Redesigning a minibinder against a Lactobacillus PTS subunit

The target was the lactose/cellobiose-specific IIB subunit of the PTS system from Lactobacillus iners.

Target sequence: MNKKVTIACTTGLSASILVTKIKQLITDDAITIESTTASQIADIIKQQKTDLLLLAPQLAYLRDQVNELILQKSNNKILVRYISIDLYSQLNANQTLEQIKKIL

Starting minibinder: SDLDRLLRFVAERGRNAERAREVYDTLREQGLSEEKAMQNAMDFVLVLFMPAMPGVTKEQFIQLQSYAMGYKLDTVLRAVDRYIQ

Predicted structure:
């Protein structure tokens, strides 16, 4: 089963670097991964465009707003998680992918 | 250069300047302007310092991000220095 993962940061650009690194480690079609901006998060949740939304640490202030959006859509099945500061600050693609696999 | 100032600030305070350089260089290789690459490098540097700024409120952190996206390098660096515990 193919699962879609979306990593969000402020502008999407540092997240795109991490996404590129993770794509180099993906060897099968089980996971599709992309990056996005903080401004697109509400639309992604409302339109259920991803299976797993990973938020970069600089978006910690959005925690309550994102949780509210998920709960308002009664059949929304998006999983939301944060990338730890340690993993994001190191752009650690290997450990991030390992955590994605544990979540999914 | 502004990049050298940013990276020296990061390294002198024991944080990972190499990852901040990687963010800047990668975006420049992708064709982004020096300004855009610097804005995003500064935003990334705020992540590097988050553990050292536990007293910063949500509103204060949003303000730091605004300074970075407005290319207010001196303001960002001075504010981080004030917030570091």
């Amino acid at each position: 089963m193919n699962k879609k993962v979306t990593i969000a940061c402020t502008t999407g650009l540092s997240a795109s670097i991490l996404v590129t690194k993770i794509k180099q480690l993906i060897t099968d079609d089980a996971i599709t991964i992309e990056s996005t901006t903080a401004s697109q998060i509400a639309d992604i949740i409302k339109q259920q465009k991803t299976d797993l939304l990973l938020l970069a640490p600089q978006l910690a202030y959005l925690r309550d707003q994102v949780n509210e959006l998920i709960l308002q859509k009664s059949n929304n099945k998006i999983l939301v998680r944060y990338i730890s500061i340690d993993l994001y600050s190191q752009l650690n693609a290997n450990q991030t992918l390992e955590q994605i696999k544990k979540i999914l | 250069s502004d990049l050298d100032r940013l990276l020296r600030f990061v390294a002198e305070r024991g944080r990972n300047a190499e990852r901040a350089r990687e963010v800047y260089d990668t975006l420049r290789e992708q064709g982004l302007s020096e300004e855009k690459a610097m804005q995003n490098a500064m935003d990334f540097v705020l992540v590097l310092f988050m553990p050292a700024m536990p007293g910063v409120t949500k509103e204060q952190f949003i303000q730091l991000q605004s300074y970075a996206m407005g290319y207010k390098l001196d303001t960002v660096l001075r504010a981080v220095d004030r917030y570091i515990q």

Every structure and binding effect described here is a computational prediction, not a measurement.

The first trial made two substitutions in the binder's second helix, E22→L and T26→W. The binder bearing them was predicted to stick to the target far less well than its parent, the starting design. In the parent, E22 formed a salt bridge with the target's K21, and T26 lay against the target's I17. The variant could not be placed on the target with any confidence, so its contacts could not be read. Leucine has no charge to offer a lysine, and tryptophan needs much more room than threonine, so either change might have been responsible. Both were dropped.

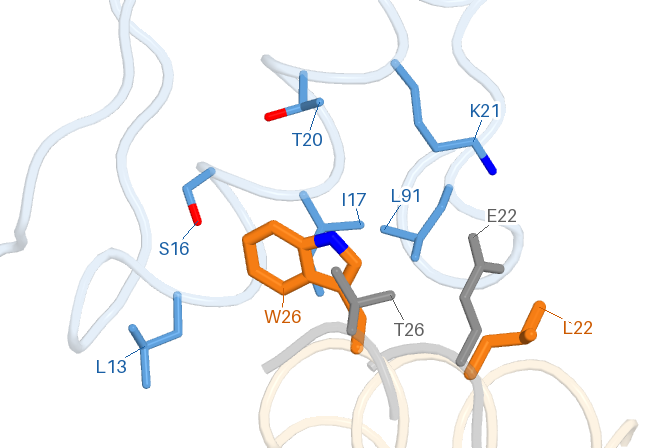
T26→W and E22→L near the target's L13, I17 and K21, with old side chains in gray, new ones in orange and target residues in blue. In every panel, a dashed line is a polar contact in that particular model; the text goes by what most predictions agree on, which may be fewer bonds.

Next came T75→K, in the binder's fifth helix, and recognition of the target was predicted to improve. Neither the threonine nor the lysine made steady contact with the target, so the contacts did not explain the gain. Lysine is generally more comfortable in a helix than threonine, which may have helped the binder's own fold. This variant became the parent.

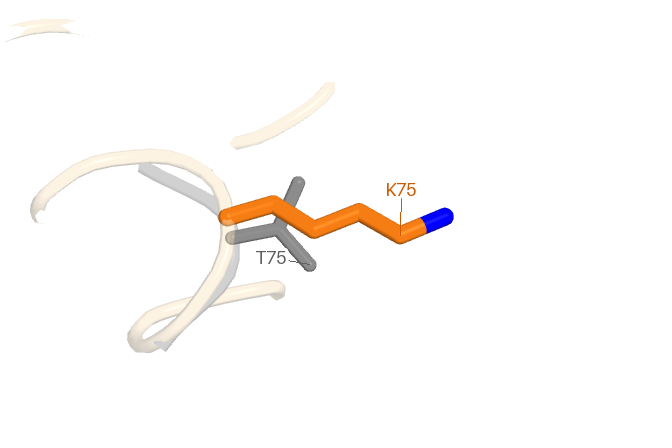
T75→K, with no target residue close enough to be drawn.

The third trial tested E22→L alone. With it, the binder held the target less firmly in the prediction. The salt bridge to the target's K21 disappeared, and the leucine only grazed K21 and L91. Nearby, the binder's R19 came off the target's L91 and gained a hydrogen bond to the backbone of the target's Q90. A little hydrophobic contact seemed a poor exchange for a charge pair, and E22 stayed. The loss was smaller than in the first trial, hinting that the tryptophan had added to the damage there, although the two parents differed.

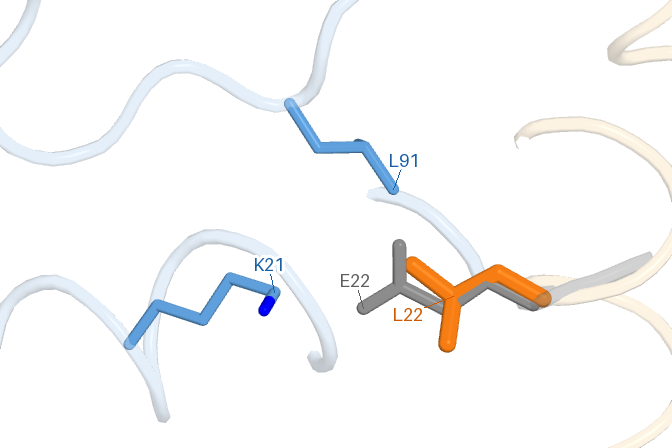
E22→L beside the target's K21 and L91.

A variant combining K58→V and M69→W, both in the binder's fourth helix, had a far lower predicted affinity than the parent. The valine still rested on the target's Y61, as the lysine had. The tryptophan kept methionine's contact with the target's T10 and also reached T11, but the binder's D43 lost its hydrogen bond to T10. The large ring may have disturbed that polar contact, or the short, branched valine may have suited its helix poorly. The trial could not separate the two substitutions, and neither was kept.

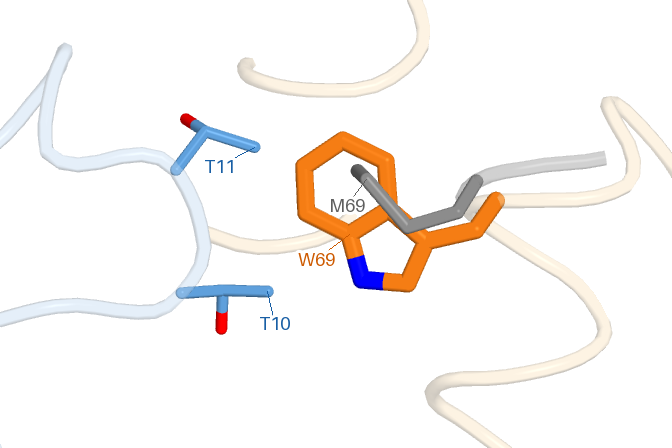
M69→W beside the target's T10 and T11.

The binder bearing D43→F, in the third helix, was expected to stick to the target much more weakly than the parent. The aspartate had made hydrogen bonds to the target's T10 and Q58, tying together two loops that are far apart in sequence. Phenylalanine lay against the target's T10 and T11, but its side chain could form neither bond. The likely lesson was that this patch needs a polar partner, since covering polar groups with a hydrophobic ring can take them away from water while giving them nothing in return. D43 remained.

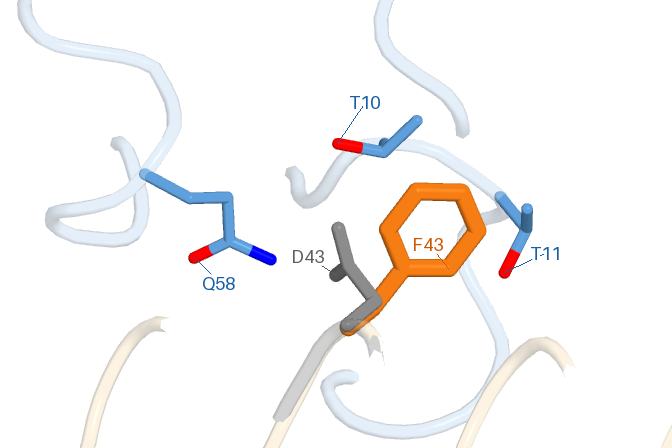
D43→F among the target's T10, T11 and Q58.

In the sixth trial, P51→Q, recognition was predicted to continue essentially unaltered. The proline, in the binder's third helix, had leaned on the target's I85, and the glutamine did the same. Although its tip is polar, glutamine has a hydrocarbon stem that can rest against an isoleucine, which may be all this contact required. With nothing gained, the parent kept its proline.

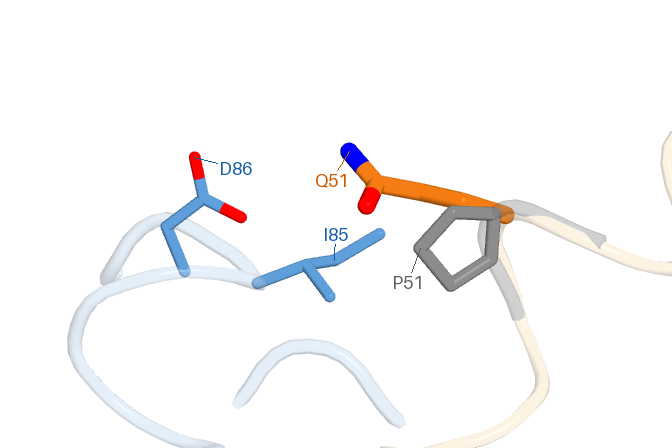
P51→Q near the target's I85 and D86.

With Q39→K, also in the third helix, the modelled binder held the target about as firmly as before. Neither side chain touched the target consistently, so the added positive charge had no evident partner there. The binder's very next residue, N40, was hydrogen-bonded to the target's T11 in the starting design, but neighbors in a helix point about a hundred degrees apart and can have quite different jobs. The substitution was not carried forward.

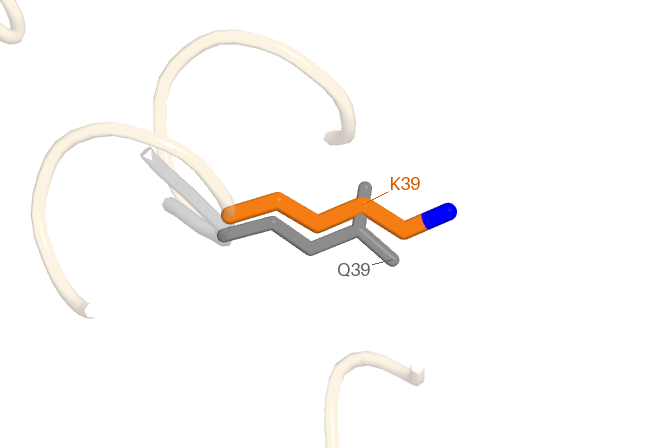
Q39→K, with no target residue near enough to show.

The eighth trial paired E22→R with F61→Q, and the computed affinity fell far below the parent's. Arginine put a positive charge where glutamate had paired with the target's K21, and it found no steady contact. In the fourth helix, the binder's F61 had lain against the target's Q58. The glutamine replacing it made a hydrogen bond to that residue's backbone and touched the target's Y61.

The changes spread beyond those two positions. The binder's R19 gained contact with the target's S89, its M69 reached the target's T11, and its Q65 formed a hydrogen bond to the target's Y61. Meanwhile, the binder's R19 and F44 both lost the target's L91, and its V23 lost the target's I17. The new contacts apparently could not make up for the missing salt bridge and hydrophobic packing, though the pairing left each substitution's share unclear. Both were discarded.

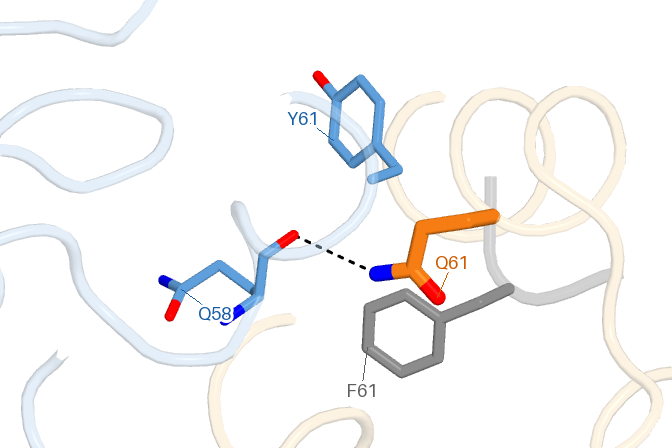
F61→Q in the binder, next to the target's Q58 and Y61.

The binder bearing L48→I, in the third helix, was predicted to stick to the target better than the parent. Leucine had packed against the target's S89, whereas isoleucine only brushed it, so extra contact was not the explanation. The two residues have the same atoms but branch at different points, and the new shape may have let the surrounding side chains settle more comfortably. The variant, now carrying K75 and I48, became the parent.

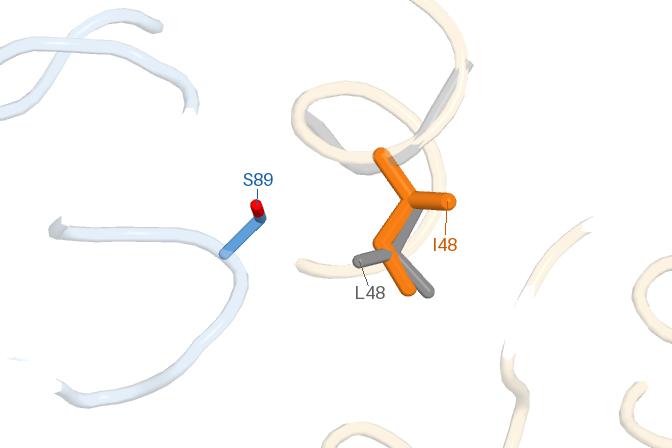
L48→I beside the target's S89.

The tenth trial introduced two aspartates, R19→D and Q65→D, and predicted recognition deteriorated sharply. In the binder's second helix, R19 had stretched across the target's Q90 and L91, while the aspartate reached only Q90. In the fourth helix, Q65 had made a hydrogen bond to the backbone of the target's Q58. Its replacement lost that bond and made only faint contact with the target's T10. Both substitutions shortened a side chain and added negative charge, and either could have been costly. The parent stood.

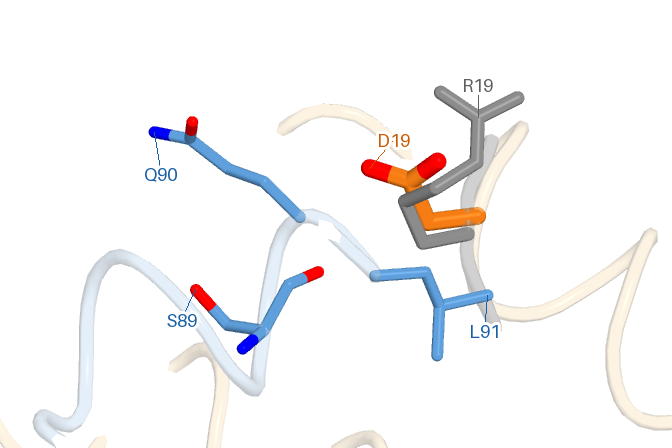
R19→D near the target's S89, Q90 and L91.

With V56→I, the binder was computed to hold the target about as firmly as the parent did. This residue sat in the loop between the binder's third and fourth helices and had no steady contact with the target in either form. Adding one carbon to a similar side chain gave the interface nothing new, and the valine was retained.

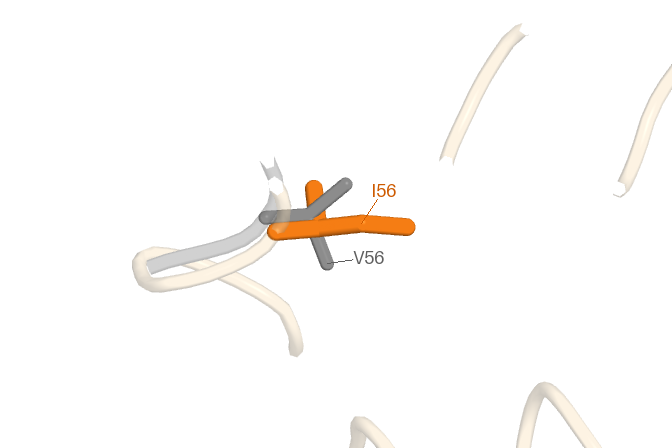
V56→I, with no target residue close enough to appear.

The variant with R19→N alone had a lower predicted affinity than the parent. Asparagine kept the contact with the target's Q90 and added a hydrogen bond to the backbone of the target's S89, but like aspartate it no longer reached L91. This suggested that arginine was useful partly for its length, since its hydrocarbon stem can lie along a leucine. The loss of positive charge may also have mattered. The new hydrogen bond did not compensate, and R19 stayed.

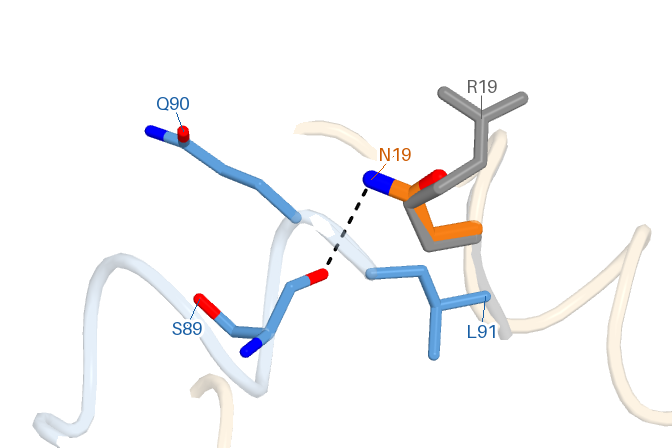
R19→N alongside the target's S89, Q90 and L91.

The binder bearing P51→A was predicted to stick to the target about as well as the parent. The small alanine hardly reached the target's I85, while the binder's V47 picked up a contact with the target's S89. Proline, glutamine and alanine had now all given similar results, so close packing from this position seemed to matter little. The proline was again left in place.

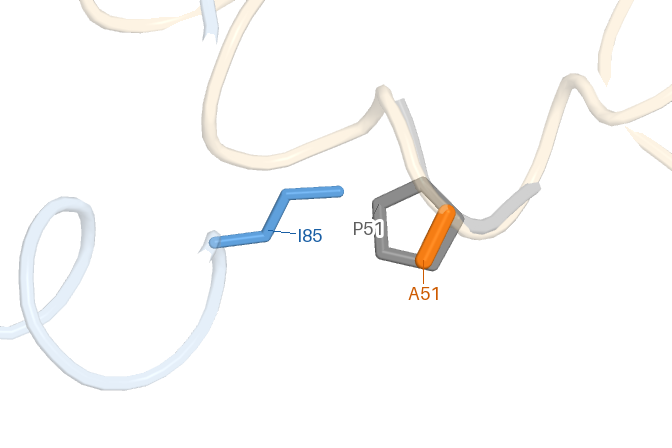
P51→A next to the target's I85.

When E22→A was made, recognition was expected to deteriorate severely. Alanine lost the salt bridge to the target's K21 and made no steady contact of its own. The binder's R19 gained a hydrogen bond to the backbone of the target's Q90, as it had with leucine at position 22, and again this was not enough. Alanine is small and favors helices, so crowding was an unlikely cause, and the missing charge pair was the simplest explanation. Leucine's milder loss, on an earlier parent, may have reflected the slight contact it retained. E22 was kept.

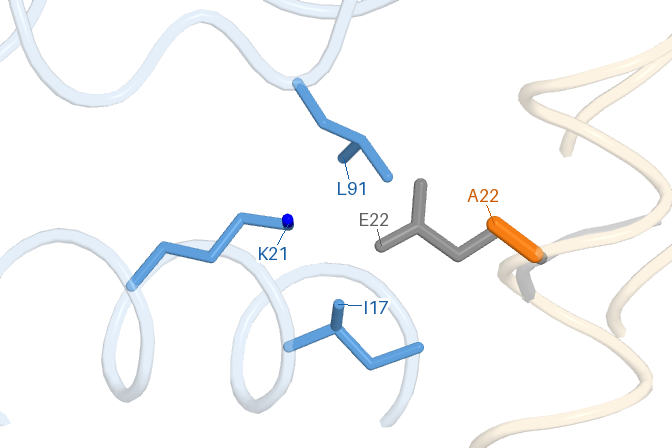
E22→A near the target's I17, K21 and L91.

With E22→R on its own, the binder was predicted to hold the target far less firmly, and no reliable bound arrangement emerged. There were thus no new contacts to inspect, but swapping the partner of the target's K21 for another positive residue would plausibly turn attraction into repulsion. This substitution was enough for a large loss by itself, so the eighth trial could not be taken as evidence against F61→Q. The parent was unchanged.

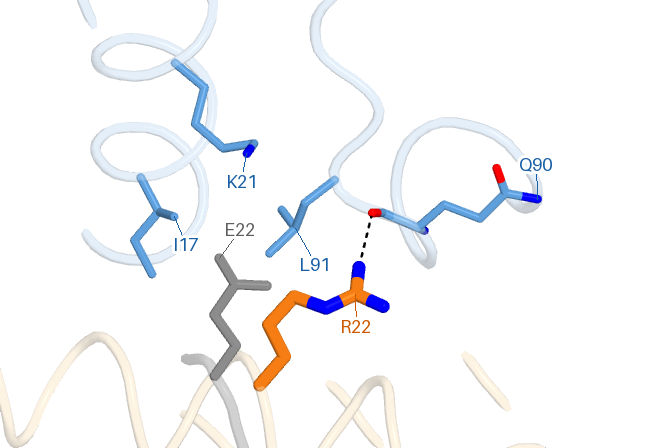
E22→R near the target's I17, K21, Q90 and L91.

A variant combining R78→E and V80→L, both in the binder's fifth helix, had a higher predicted affinity than the parent. Neither position made steady contact with the target before or after, leaving the gain unexplained by contacts. The charge reversal could have altered the binder's overall electrostatics, and leucine could have suited the helix better than valine, but neither was tested alone. Both were carried forward.

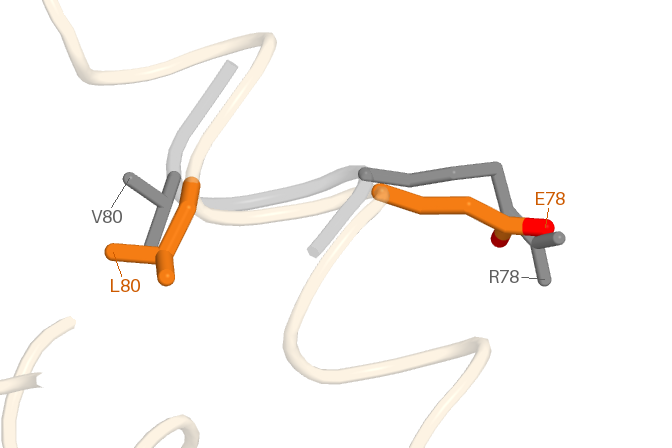
R78→E and V80→L, with no target residue close enough to be drawn.

That variant was the best design overall. It carried L48→I, T75→K, R78→E and V80→L, had a confidently modelled interface, and was predicted to bind far better than the starting design.

Final minibinder: SDLDRLLRFVAERGRNAERAREVYDTLREQGLSEEKAMQNAMDFVLVIFMPAMPGVTKEQFIQLQSYAMGYKLDKVLEALDRYIQ

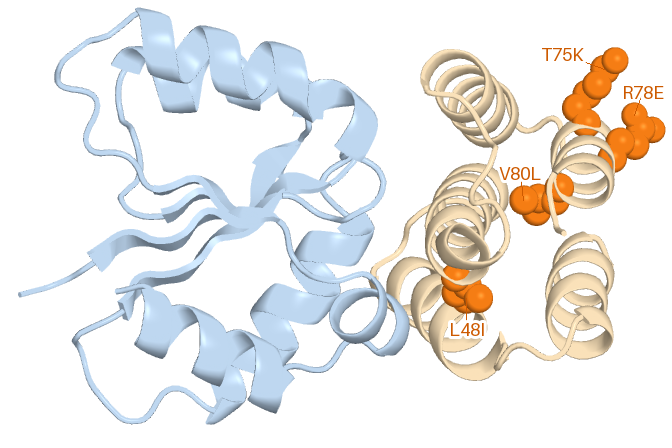
The whole final complex, with the target in pale blue, the binder in pale orange and the side chains that differ from the start as orange spheres.

For this target, the predictions most clearly favored keeping three binder residues: a negatively charged E22 opposite the target's K21, a D43 able to hydrogen-bond to the target's T10 and Q58, and a long R19 lying across the target's Q90 and L91. They disfavored neutral or positive replacements at 22, an aromatic ring at 43 and a shorter side chain at 19. Tryptophan at 26 or 69, valine at 58 and aspartate at 65 also call for caution, though each was tried only alongside another substitution.

The rest of the modelled interface was largely packing, much of it never varied. The binder's V23, T26, L27 and L32 covered the target's L13 and I17, while its F44, V47 and M50 spread over the target's P57, I85, Y88, S89 and L91, all pointing to a need for mostly hydrophobic side chains there. The binder's F61, I62 and M69 met the target's Q58, Y61 and T10, respectively. Polar support came from the binder's N40 bonding to the target's T11, its Q65 bonding to the backbone of the target's Q58, and its K58, which paired with the target's D64 in the final model.

Binder positions 39, 51 and 56 tolerated what was tried, and the gains all came from positions that ended up with little or no target contact. The predictions therefore favored preserving the charge pair, hydrogen bonds and hydrophobic cover, while refining the binder around them with isoleucine at 48, lysine at 75, and glutamate at 78 together with leucine at 80.